Changing an antibody against profilin, step by step

The target is profilin from Protofrankia.

Target sequence: MGGIQAGRRLTPHPIGHNGGTWAASAGFPLREGEGLRIVRLFNDPSGVFTSSVTVDGTTYAGIKGDSQSIYGKKGSSGVILAKTAQTVLVGVYDEGQQPGTAALVVENLAECLREQAY

Starting antibody Fv, numbered sequentially along each of VH and VL: VH: EVQLVQSGGDLVQPGGSLRLSCAVSGFTIRNIRMTWVRQAPGRGLEWVSLITATGRIYYADSVKGRFTISRDNSKNTLYLQMNSLRVEDTAVYYCARIYRDSLTWPYLDYWGQGTLVTVSS VL: DIQMTQSPSALSASVGDRVTITCQASQDILKALNWYQQKPGKAPKLLIYDATSLQTGVPSRFSGGGSGTDFTFTISSLQPEDIATYYCHQSLSFIQTFGQGTKVELK

Every structure and binding outcome here is computed, and none is measured.

1. Which binds more strongly, VL L92→W or the starting design? The starting design, by a wide predicted margin. The leucine, in CDR-L3, packs against the target's L104 while its backbone hydrogen-bonds to N108. With tryptophan, no reliable pose emerges, probably because the large ring cannot fit against this helix.

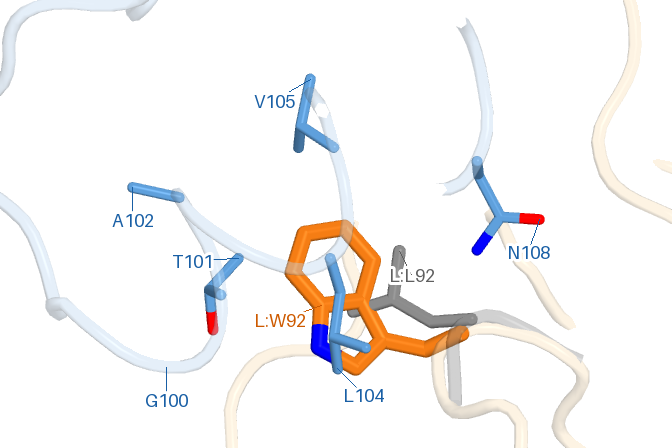
VL L92→W laid onto the earlier pose near target L104 and N108, with the old side chain gray, the new one orange and target residues blue. Dashes in these pictures mark polar contacts in a single prediction; the text counts only contacts that most of the models share.

2. Does VH T52→G tighten or loosen binding? Neither, by the look of the prediction. Glycine gives up this CDR-H2 threonine's hydrogen bond and packing with target E111, and VH R56 loses its salt bridge to target E107. Both links seem dispensable, but the starting design remains the running best.

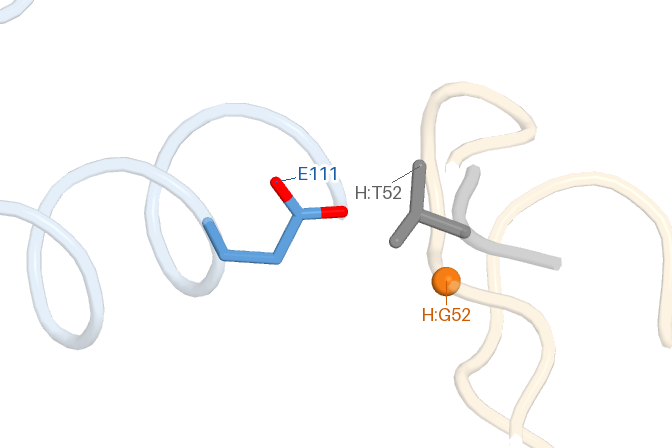
VH T52→G beside target E111.

3. Is VH A53→G a gain or a loss? A predicted gain. The backbone hydrogen bond here moves from target E111 to E115. Neighboring VH T54 now hydrogen-bonds to E111 and packs against both glutamates, although VH R33 and R56 shed some contacts. Removing the methyl group may let CDR-H2 settle against the helix. This becomes the running best.

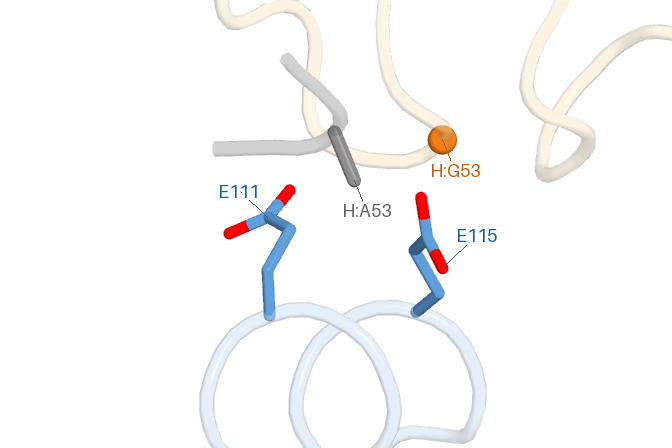
VH A53→G with target E111 and E115.

4. Does the antibody bind better with VL S93→L? No, it is predicted to bind about the same. Serine packs against target L104, and leucine reaches V105 too. But the pose shifts, trading several VH contacts for others, which may cancel any benefit of the extra hydrophobic contact. Serine stays.

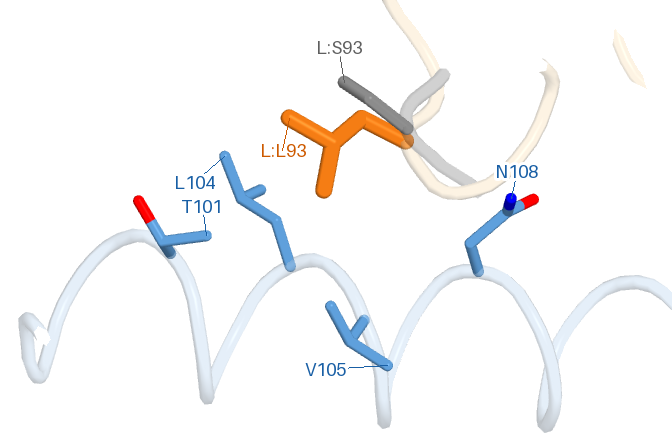
VL S93→L near target L104 and V105, with the old binder laid onto the new pose.

5. Gain, loss or no change from VH T54→D with VH D101→E? A large predicted loss, with no dependable pose. The threonine hydrogen-bonds to target E111 and lies against R114 and E115, while VH D101 only grazes C112 and Q116. An aspartate facing two glutamates would plausibly be repelled, though the changes are not tested separately.

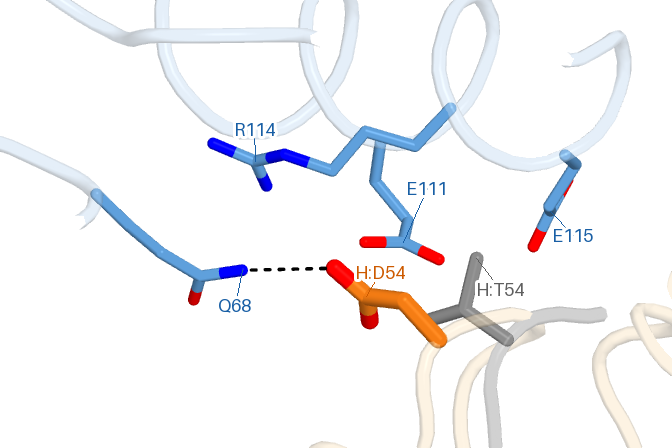
VH T54→D among target E111, R114 and E115.

6. How does VH N31→S rank against the running best? They look equivalent in the prediction. Both side chains merely brush target E115, so this CDR-H1 position probably contributes little. Asparagine stays.

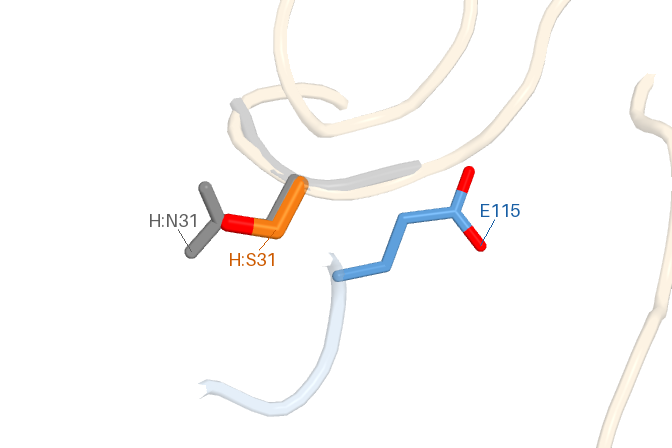
VH N31→S near target E115.

7. Is binding tightened or loosened by VL L92→H with VL F94→H? Greatly loosened, the prediction suggests, and no convincing pose is found. The leucine covers target T101, L104 and V105, and the phenylalanine rests on E107, N108 and E111. Polar histidines are likely poor substitutes for this nonpolar packing, though either could be responsible.

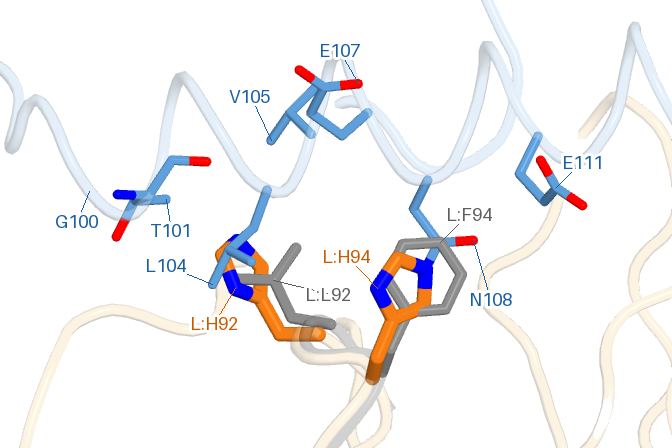
VL L92→H and F94→H laid onto the earlier pose near target L104, V105, N108 and E111.

8. Is VH S102→I with VH L103→I a gain or a loss? Seemingly a gain, as modelled. VH I102 packs against target L109, and the backbone hydrogen bond to target G2 passes from position 102 to 103, which previously only skimmed the target. The new hydrophobic contact in CDR-H3 is a plausible cause, but the credit belongs to the pair. Both are carried forward.

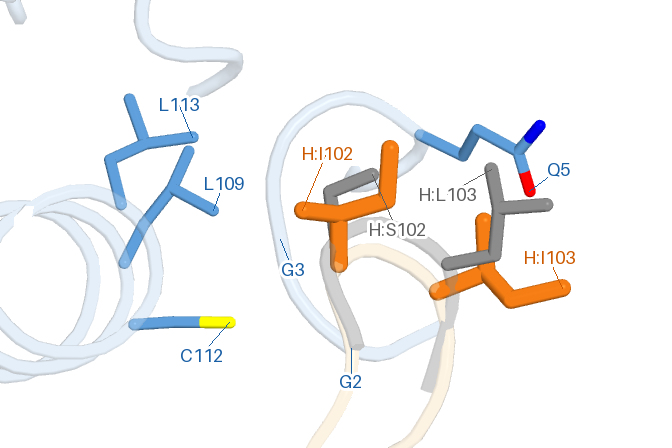
VH S102→I and L103→I with target G2 and L109.

9. Does the antibody bind better with VH I103→Y and VL S93→M? No, it is predicted to be far worse. Tyrosine keeps the backbone bond to target G2, and methionine still packs on L104, so local contacts do not explain the drop. Elsewhere, hydrogen bonds disappear from VH R33 to the target's N108 backbone and from VL Q27 to target T101.

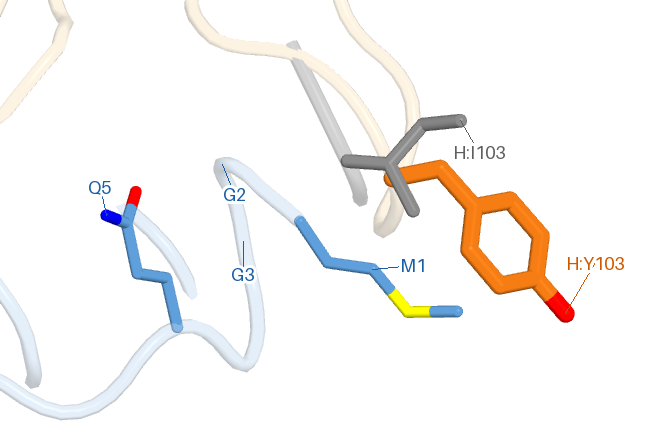
VH I103→Y near target M1, G2 and G3.

10. Gain, loss or no change from VH R100→Y? A large computed loss. Arginine hydrogen-bonds to target N108 and packs against C112. Tyrosine keeps the C112 contact but bonds to E115 instead, while VH R33 loses its hydrogen bonds to N108 and its packing on E115. Arginine's positive charge and flexible reach may both support this network on the acidic helix.

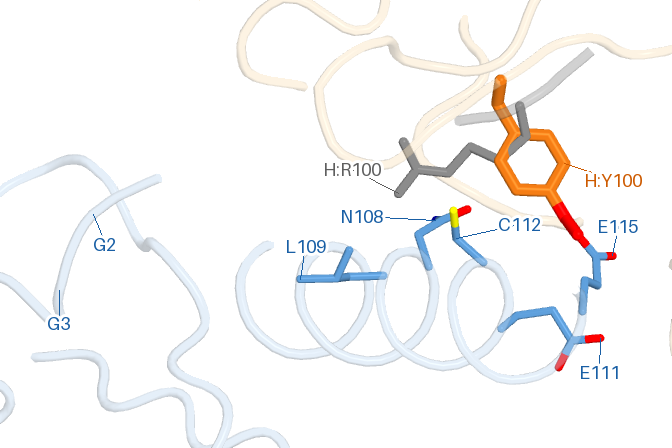
VH R100→Y with target N108, C112 and E115.

11. Which binds more strongly, VH I103→S with VL D28→Y or the running best? Neither, as far as the prediction can tell. Serine loses the backbone bond to target G2. Tyrosine stops packing on target T101 but retains the hydrogen bonds to Q98 and T101, which use the CDR-L1 backbone and so need no particular side chain. Neither change is kept.

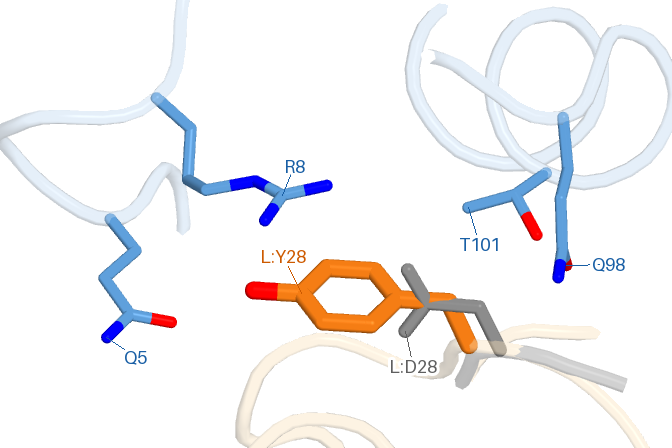
VL D28→Y near target Q98 and T101.

12. Do VH T52→S and VH I102→E tighten or loosen binding? They are predicted to loosen it. Serine preserves threonine's hydrogen bond and packing with target E111, whereas glutamate abandons L109 and finds no lasting partner. Since position 52 earlier tolerated glycine, the likelier cause is a charge replacing the hydrophobic contact at 102.

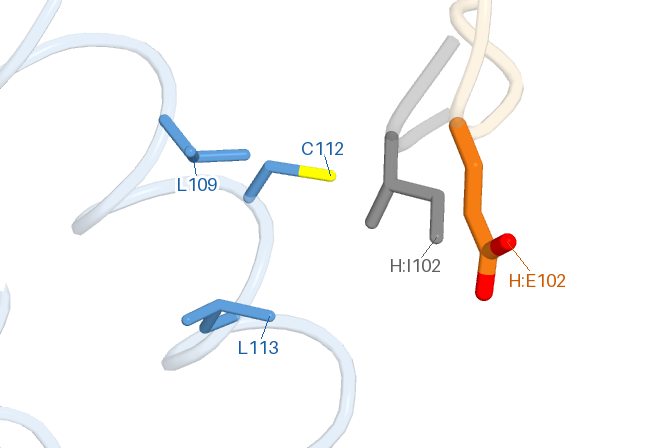
VH I102→E near target L109, C112 and L113.

13. Is VH G53→N with VH R100→S a gain or a loss? A large loss, by the prediction. Asparagine packs against target E115 but lacks glycine's backbone bond to it. Serine loses arginine's bond to target N108 and hardly reaches C112. VH R33 again loses its bond to the N108 backbone, and VH T54 and R56 stop packing on E111. Either change could contribute.

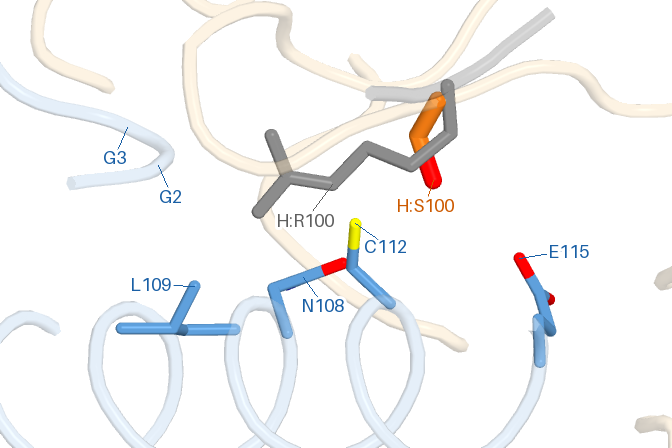
VH R100→S with target N108, C112 and E115.

14. Does the antibody bind better with VL L30→D and VL Q96→E? Yes, it is predicted to. Leucine packs on target T101, but aspartate instead lies against R9, in a target loop, and forms a salt bridge. Position 96 makes no persistent target contact before or after. The charge pair is the natural explanation, though it is not isolated. Both changes join the running best.

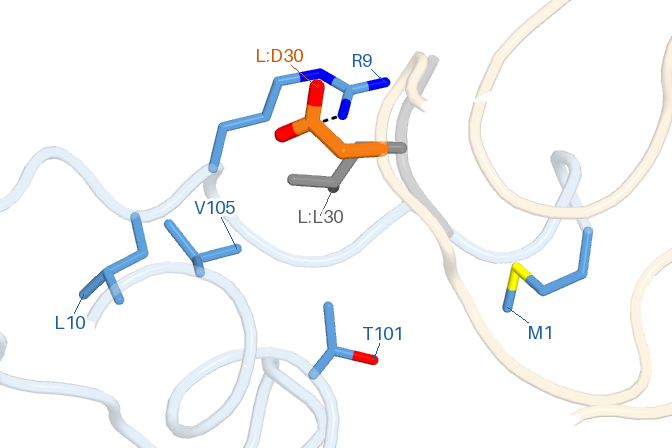
VL L30→D with target R9 and T101.

15. Gain, loss or no change from VH R33→E with VL S93→T? A large predicted loss, leaving no trustworthy pose. The CDR-H1 arginine hydrogen-bonds to target N108 and forms a salt bridge with E115, while the serine packs on L104. Reversing the charge beside E115 is the likelier problem, although threonine's part is unknown.

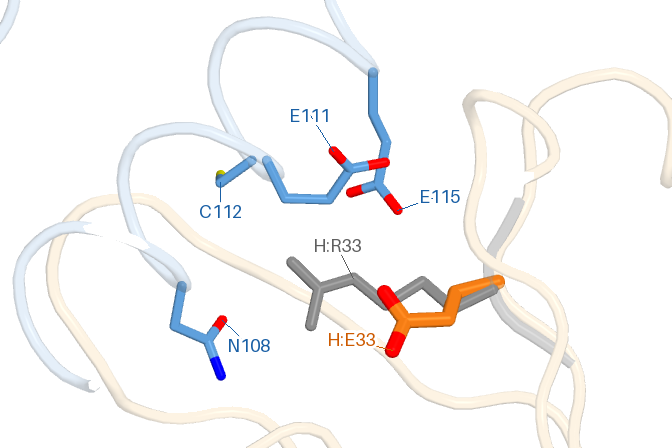
VH R33→E laid onto the earlier pose near target N108 and E115.

16. How does VH R56→S with VL D28→G rank against the running best? The two are predicted to be level. Serine gives up a salt bridge to target E111 but also removes a positive charge near R114, and these effects may offset each other. Glycine keeps the backbone bonds to target Q98 and T101, as tyrosine did. The running best stands.

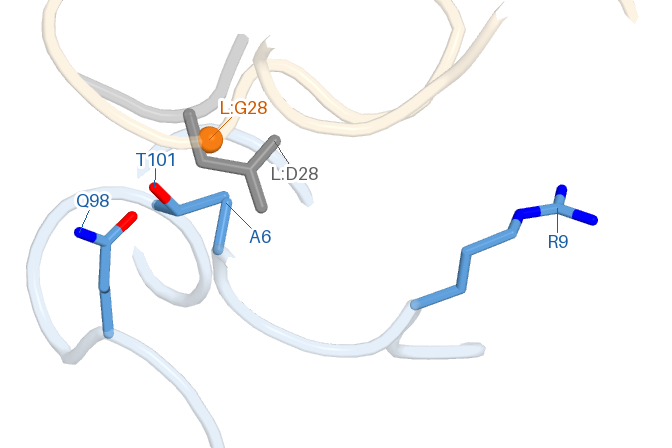
VL D28→G near target Q98 and T101.

17. Is binding tightened or loosened by VH R33→E with VL D30→L? Much loosened, as modelled. Glutamate loses arginine's bonds to target N108 and puts a negative charge close to E115. Leucine returns to target T101, giving up the R9 salt bridge, and the pose shifts. With both salt bridges gone, the blame cannot be assigned to one change.

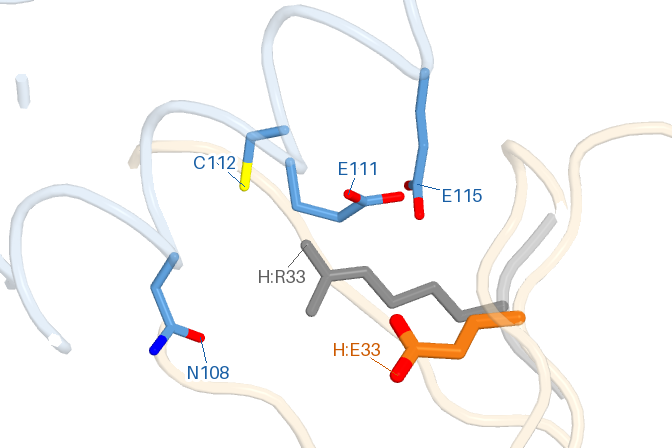
VH R33→E with target N108, E111 and E115.

The best design overall comes from step 14 and carries VH A53→G, S102→I and L103→I with VL L30→D and Q96→E. It has a confidently modelled interface and is predicted to bind far better than the start.

Final sequence: VH: EVQLVQSGGDLVQPGGSLRLSCAVSGFTIRNIRMTWVRQAPGRGLEWVSLITGTGRIYYADSVKGRFTISRDNSKNTLYLQMNSLRVEDTAVYYCARIYRDIITWPYLDYWGQGTLVTVSS VL: DIQMTQSPSALSASVGDRVTITCQASQDIDKALNWYQQKPGKAPKLLIYDATSLQTGVPSRFSGGGSGTDFTFTISSLQPEDIATYYCHQSLSFIETFGQGTKVELK

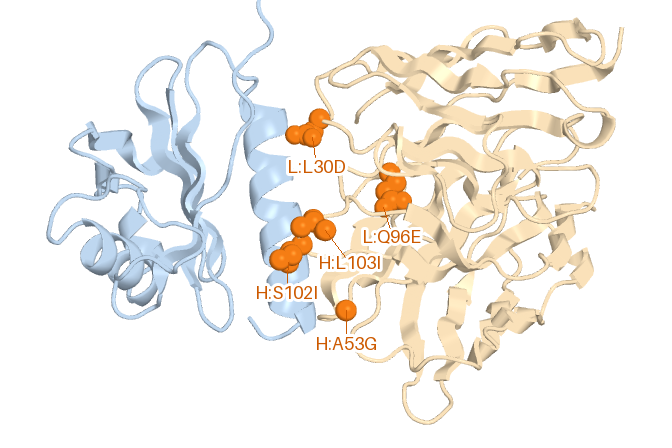
The final complex, with the target pale blue, the binder pale orange and side chains that differ from the start as orange spheres.

So what does this profilin want from a binder? The predictions favor a grip along its helix from T101 to E115. At the acidic end, they favor arginines at VH 33 and 100, around target N108, C112 and E115, with glycine at VH 53 and a neutral hydrogen-bonding threonine at VH 54. Nonpolar side chains suit the remaining helix contacts: leucine at VL 92 against target L104 and V105, phenylalanine at VL 94 over E107, N108 and E111, and isoleucine at VH 102 against L109. Off the helix, aspartate at VL 30 appears to suit target R9.

VH 31, 52 and 56 and VL 28 seem more forgiving. The predictions argue against a bulky ring at VL 92 and against replacing VH R100. Judging from paired changes, they also disfavor histidines in the CDR-L3 packing positions, a negative charge beside target L109, and acidic side chains at VH 33 or 54, where they face the target's glutamates.